# A nanobody interface with a pyridoxamine 5'-phosphate oxidase family protein

The target was a pyridoxamine 5'-phosphate oxidase family protein from *Georgenia yuyongxinii*.

Target sequence: MSIKVEVAELGAAMAEHDFAYLLSPGQERPHVVALVPRLVGGELVLDSPGRSALALAGDHPAVTLVFPPRQASGFTLIVDGVVRAVDAESDSSGVPTLTVVPAHAILHRPAVRTS

Starting nanobody, numbered sequentially: QVQLVESGGGLVQAGGSLRLSCAASGFTSRIAKMRWYRQAPGKEREWVAAIQVGTGDTYYADSVKGRFTISRDNAKNTVYLQMNSLKPEDTAVYYCNVVTQSEEHGVETYWGQGTQVTVSA

Folding the sequences together gives this model.
Amino acid sequence: MSIKVEVAELGAAMAEHDFAYLLSPGQERPHVVALVPRLVGGELVLDSPGRSALALAGDHPAVTLVFPPRQASGFTLIVDGVVRAVDAESDSSGVPTLTVVPAHAILHRPAVRTS
Amino acid sequence: QVQLVESGGGLVQAGGSLRLSCAASGFTSRIAKMRWYRQAPGKEREWVAAIQVGTGDTYYADSVKGRFTISRDNAKNTVYLQMNSLKPEDTAVYYCNVVTQSEEHGVETYWGQGTQVTVSA
């Protein structure tokens, strides 16, 4: 079961989830890191994404954020986006950041039958 | 040590108001968001409201929009839930929740012990 999430509703969808995995394309396998995205002006700001994600963003700006559900019966939020900016120095917290423009978002859950 | 302490619960008539507080202490990692959840007897814990630390943006479950307001006192690491126009269906234990991120510890989630809210018809 998949439900489209409009960008205007992304903040509320993200608020229900604890965190996301950032999937950065690599040569053979994606790089994966857990982080808590912030929504700022309709864009996703990713603090401390790690050296690999920062290095990959230049050549591989298409990324996916996967927000796992808190319960097995819940929805996974999947956000596809494009890195618009890499700030290796700091945001207001003094840490490196990636800024991602969301392009597409869905809530996904395996179809289950409950009696 | 990390502590989340809720207060402000109680018994109230339908249509009434309550203000919940959650005092957060002992955090060394960056607090990324602060939230309220609730759990009614026999039901799963459900999200109620969230505030994004830094921007102050707030988000609400559809069932409480227009009736509940989350706010934060930045100086004291305290989050509040103002609950107006209360209904019997709002009866639950209300939990404070904090999500942190750091390079040393990654993403961590913390829960308070909860405060009971009972709304009589």

All structures and outcomes here were computed, and none was measured in an assay.

## The CDR loops and the target's helix

On the first prediction, D57T/V99L/E103V would make binding much weaker than in the starting design, which served as the template. Binder E103 had rested against target S48, while binder D57 grazed target L39 and binder V99 grazed target D18 and V36. The variant had no reliable pose, so the cause was unclear.

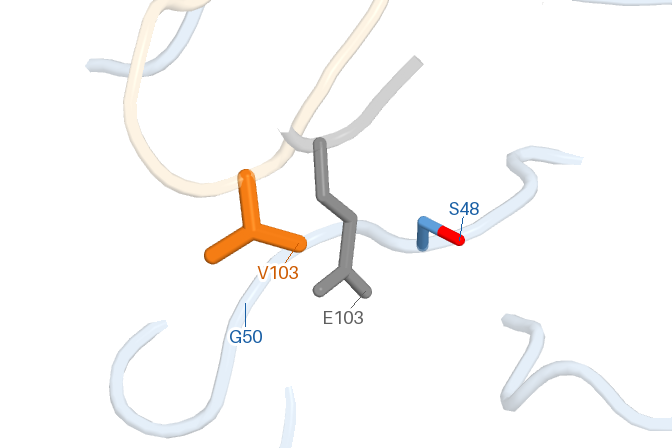
E103V near target S48 and G50, with the old side chain gray, the new one orange and target residues blue. Dashes in these pictures mark polar contacts in a single prediction; the discussion ignores those that don't recur across predictions.

As for K33Y/V99I, the binder ended up with better predicted binding. In CDR1, K33 had hydrogen-bonded to the backbone of target M14 and H17; tyrosine instead lay against target A15, in a helix, and V36. In CDR3, the larger I99 settled against target D18. Better filling of space plausibly outweighed the lost hydrogen bonds, although neither replacement was tested alone. This variant became the template.

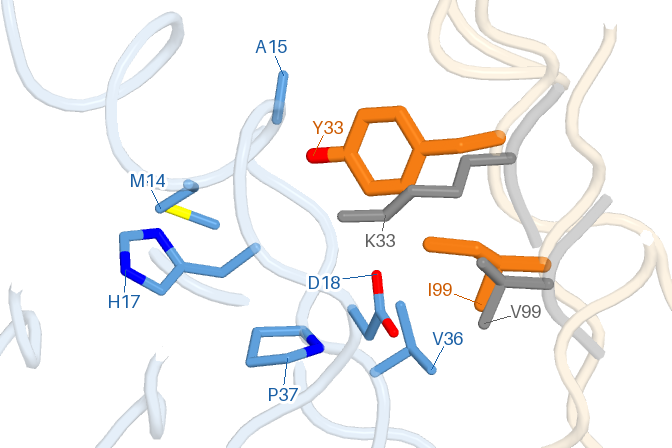
K33Y/V99I beside target M14, A15, H17, D18 and V36.

A32N/Y33K/Q52I was predicted to weaken binding greatly. Binder N32 still touched target V36, and the restored lysine traded the ring's packing for its former hydrogen bonds. In CDR2, Q52 had leaned on target R38 and hydrogen-bonded to the backbone of target L39. Isoleucine, whose side chain cannot make that bond, held no stable contact. Changes at both 33 and 52 may have contributed.

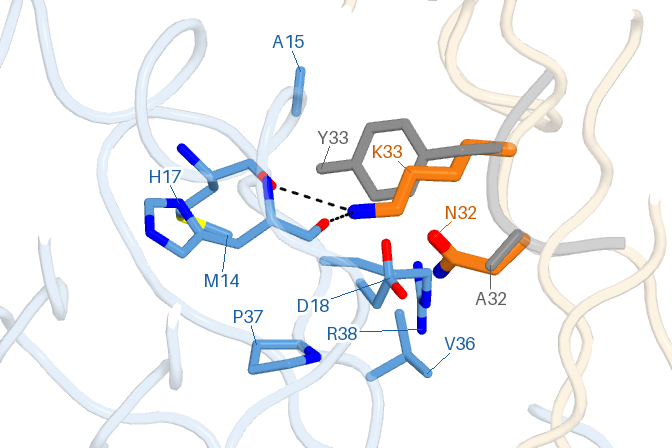
Y33K and A32N near target M14, A15, H17, V36 and R38.

## The binder against the target's strands

The computed change in binding for R30S/T55W/V107L was a large decrease. Serine removed binder R30's salt bridge to target D47, along with its proximity to the like-charged target R38. Binder T55 had only brushed target L39 and V40, whereas binder V107 sat against target F19, L35 and V36. Larger side chains may have crowded these sites, but no dependable pose emerged to confirm it.

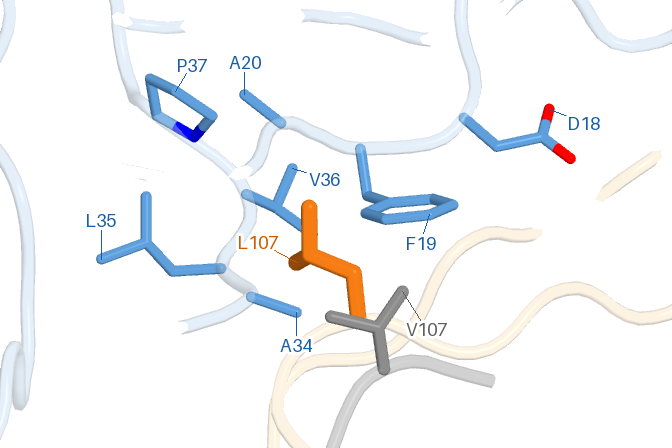
V107L overlaid on the template's pose, near target F19, L35 and V36.

With Q52E/G54R/G56D, the binder was modelled as far looser than the template and could not be placed confidently. Neither binder glycine had made a lasting contact. Glutamate at 52 might have paired with target R38, but it lacked the amide group that could donate a hydrogen bond to the backbone of target L39. Replacing the glycines may also have strained CDR2.

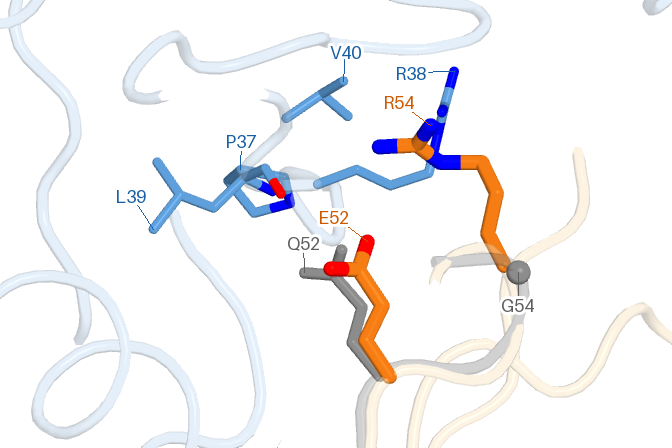
Q52E and G54R overlaid on the template's pose, near target R38, L39 and V40.

On the next prediction, R35Y/Q52W would make binding much weaker. Binder R35 had formed a salt bridge with target D18 and hydrogen bonds to the backbone of target A15, E16 and H17. Arginine suits a helix end, where carbonyl oxygens are exposed, and tyrosine could not supply its charge. Tryptophan also displaced the amide of binder Q52. The pose was uncertain, leaving these explanations as inferences.

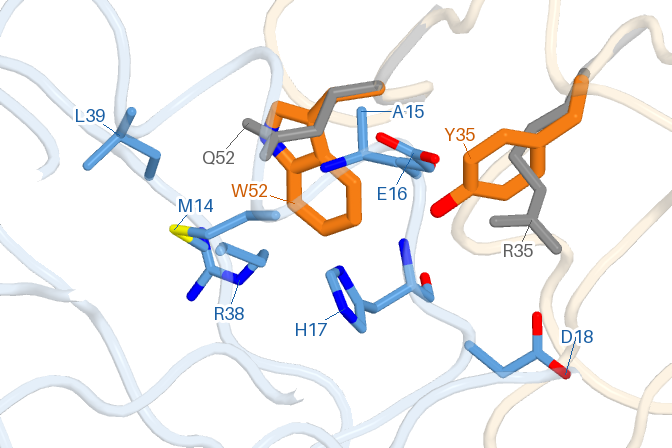
R35Y/Q52W overlaid on the template's pose, near target A15, E16, H17, D18, R38 and L39.

As for Q52T/I99M, the binder ended up with far poorer predicted binding and no trustworthy pose. Threonine may have been too short to reach target L39 as glutamine had, while flexible methionine may have fitted less snugly than isoleucine against target D18.

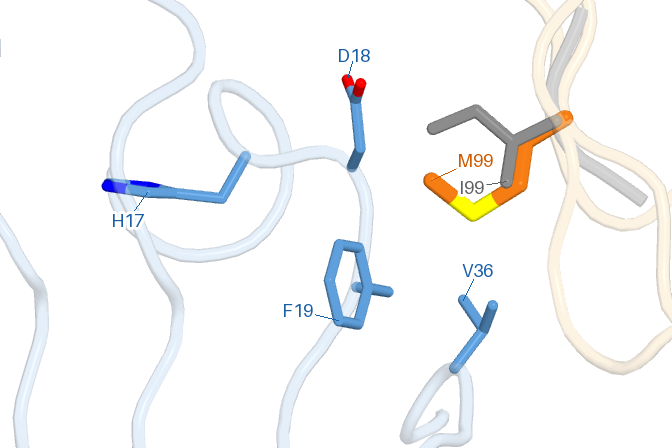
I99M overlaid on the template's pose, near target H17, D18, F19 and V36.

## Around target R38 and V36

G54S/H105E was predicted to strengthen binding. Binder S54 made a glancing contact with target R38, and position 105 in CDR3 had no persistent contact before or after. The contacts did not explain the gain. Both replacements entered the template.

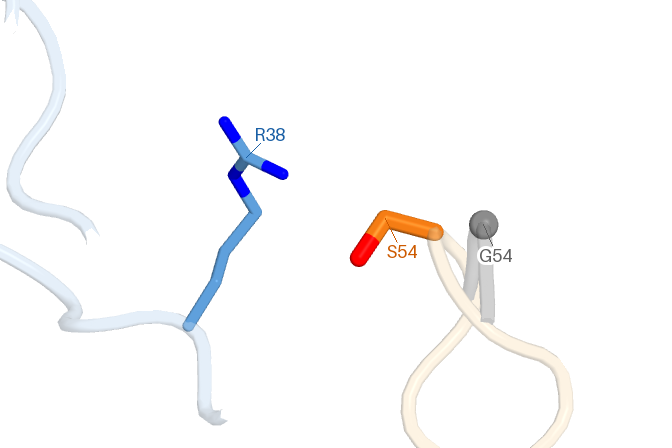
G54S beside target R38.

The computed change in binding for R30P/A32Y/E103A was an increase. Binder A32 had touched only target V36; tyrosine kept that contact, lay against target R38 and hydrogen-bonded to target D47. Proline at 30 gave up the salt bridge to D47 but removed a positive charge near R38. Position 103 still only skimmed target S48.

Binder I99 and Q101 also gained packing against target V36, although Q101 lost its hydrogen bond to the backbone of target D47. Tyrosine's combination of a flat ring and a hydroxyl offered a plausible explanation, but its share was not isolated. This variant became the template.

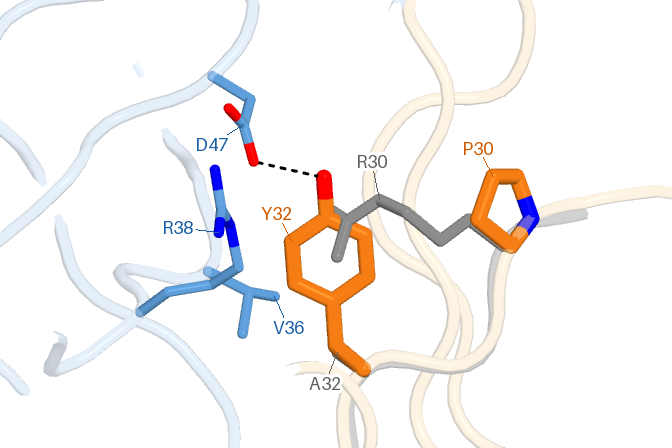
A32Y and R30P near target V36, R38 and D47.

With Y33K/Q52L, the binder was modelled as much looser than the template. Lysine again exchanged packing on target A15 and V36 for backbone hydrogen bonds, and leucine lost glutamine's hold on target R38 and L39. In the framework, binder E44 lost a hydrogen bond to target S73, and binder W47 lost contact with target A12. As with A32N/Y33K/Q52I, the effects at 33 and 52 could not be separated.

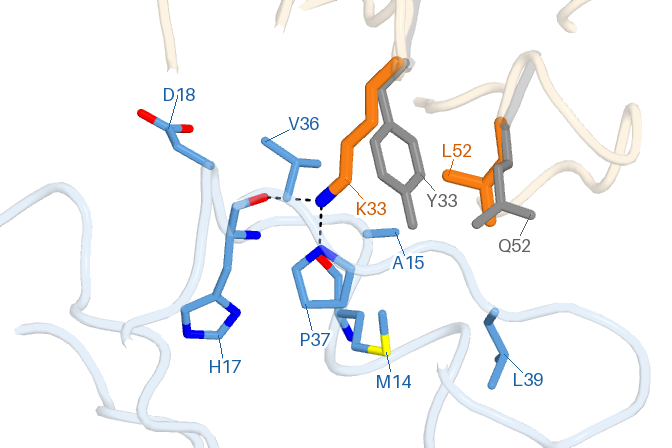
Y33K/Q52L near target M14, A15, H17, V36 and L39.

## The helix face and the neighbouring loop

On this prediction, R35F/Y59H/I99P would make binding far weaker. Phenylalanine could not reproduce binder R35's bonds around target D18. Binder Y59 had covered target G11, A12 and A15, whose small size leaves a flat helix face suited to a ring. Histidine offered a smaller ring, and proline may have distorted the base of CDR3. No reliable pose was available to distinguish these effects.

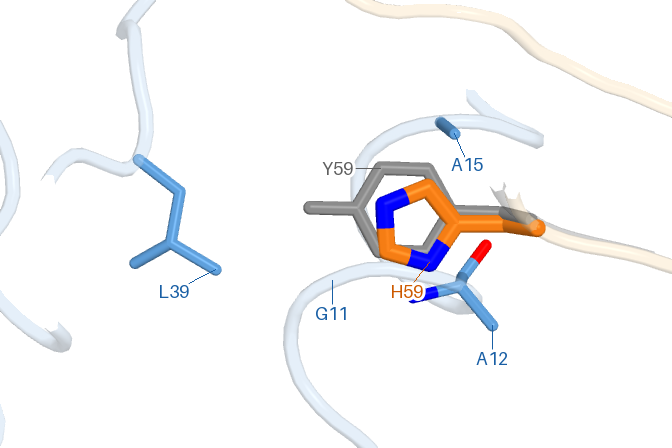
Y59H overlaid on the template's pose, near target G11, A12, A15 and L39.

As for R35G/Y59F, the binder ended up with much worse predicted binding and an unresolved pose. Phenylalanine kept the ring at 59, whereas glycine removed the side chain that had engaged target A15, H17 and D18. Losing arginine was the likelier cause, although the missing hydroxyl could also have mattered.

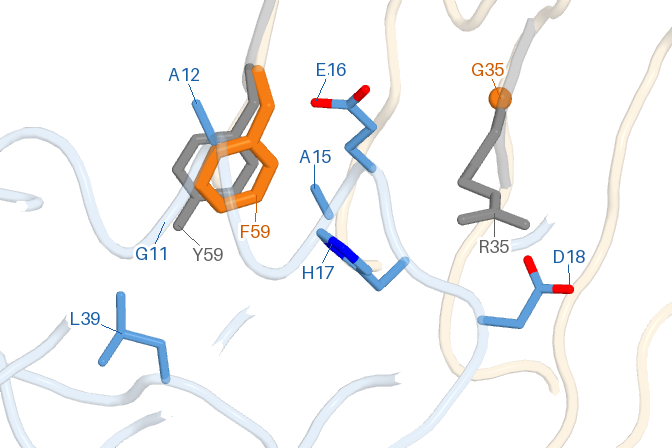
Y59F/R35G overlaid on the template's pose, near target G11, A12, A15, H17 and D18.

Y59N/V107M was predicted to weaken binding sharply. Asparagine removed the ring from the target's helix, and methionine put a longer chain where valine had met target F19, L35 and V36. Either could have spoiled the fit, but the pose was too uncertain to tell.

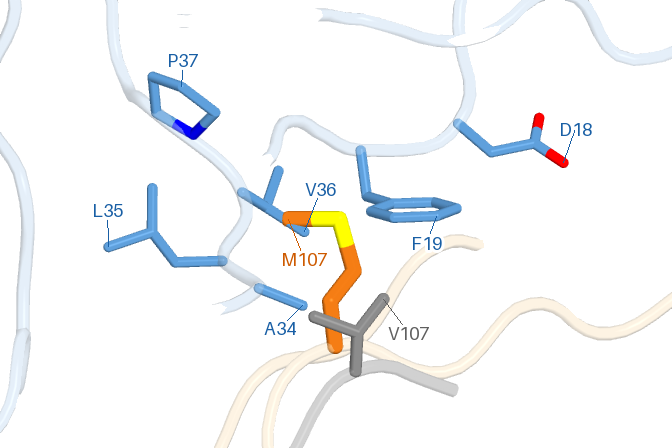
V107M overlaid on the template's pose, near target F19, L35 and V36.

The computed change in binding for I99A/A103S was a large decrease. Binder A99 lost target V36 and only grazed target D18, while position 103 remained marginal against target S48. Binder Q101 regained its bond to the backbone of target D47, and binder V107 reached target A34. These additions apparently could not offset the space left by isoleucine.

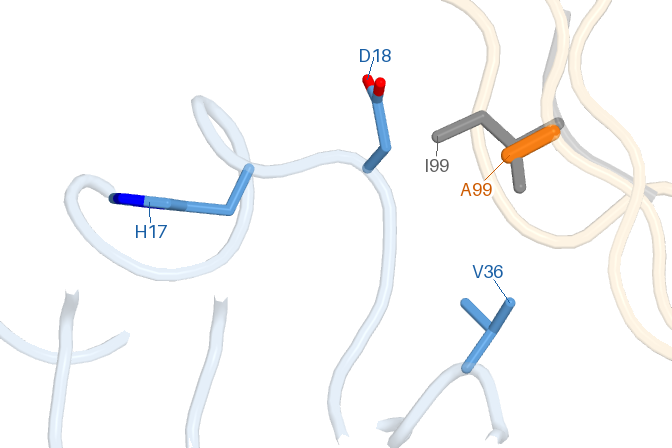
I99A near target H17, D18 and V36.

With S54A/I99L, the binder was modelled as far looser than the template. Alanine brushed target R38 much as serine had, and binder E44 gained a hydrogen bond to target Q71. Leucine kept contact with target D18 but lost target V36. Because leucine and isoleucine are isomers, this suggested that branching mattered at 99, although the lost serine hydroxyl remained a possible cause.

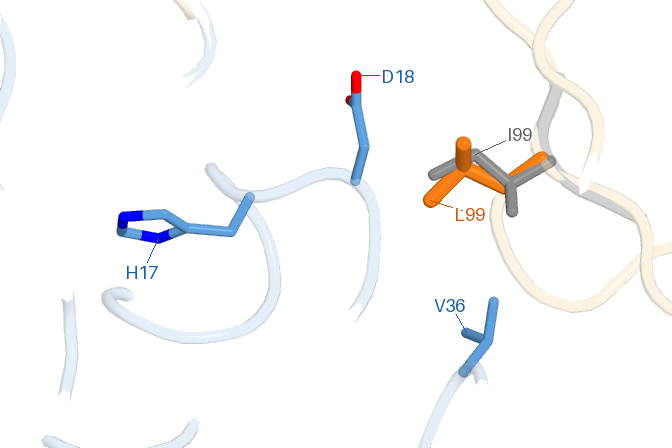
I99L near target H17, D18 and V36.

On this prediction, S54N/Y59H would make binding weaker. Binder N54 lightly touched target V40 as well as R38. Binder H59 retained contact with target G11, A12 and A15 and added a hydrogen bond to A12's backbone. The contacts did not explain the decline; an extra hydrogen bond was no guarantee of a gain.

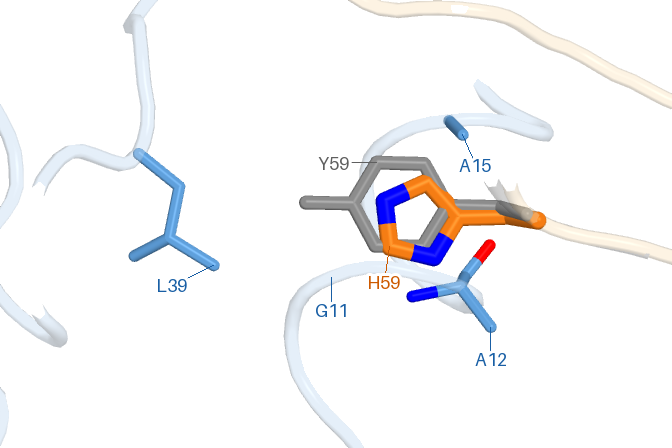
Y59H against target G11, A12 and A15.

## The whole interface

The best design carried R30P/A32Y/K33Y/G54S/V99I/E103A/H105E. It had a confidently modelled interface and was predicted to bind far better than the starting nanobody.

Its sequence: QVQLVESGGGLVQAGGSLRLSCAASGFTSPIYYMRWYRQAPGKEREWVAAIQVSTGDTYYADSVKGRFTISRDNAKNTVYLQMNSLKPEDTAVYYCNVITQSAEEGVETYWGQGTQVTVSA

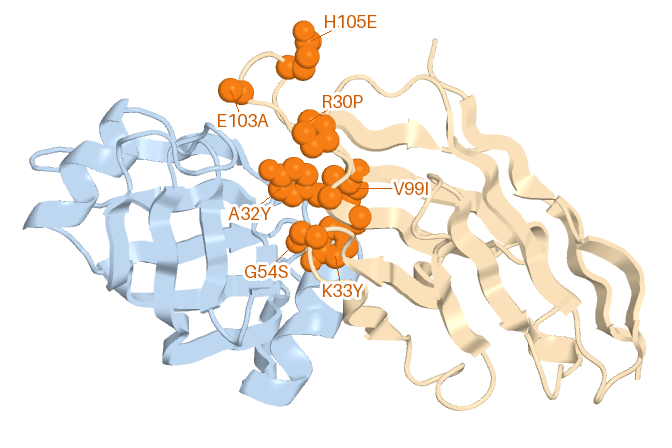
The final complex, with the target pale blue, the binder pale orange and side chains differing from the start as orange spheres.

The predictions favored aromatic side chains against the target's helix, supplied by binder Y33, W47 and Y59. Around target V36, they favored compact, beta-branched I99 and V107, alongside Q101 and a tyrosine at 32 that also reached target R38 and D47. Polar anchoring came from binder R35, at target D18 and the helix end, and binder Q52, at the backbone of target L39. Framework Y37, E44, R45 and W111 met the target's loop around R70, Q71 and S73, but were never varied.

The predictions argued against replacing binder R35, Q52 or Y59, restoring lysine at 33, lengthening V107, or exchanging I99 for a smaller or differently shaped residue. Since every variant combined replacements, these preferences rested on recurring patterns, with no position tested alone.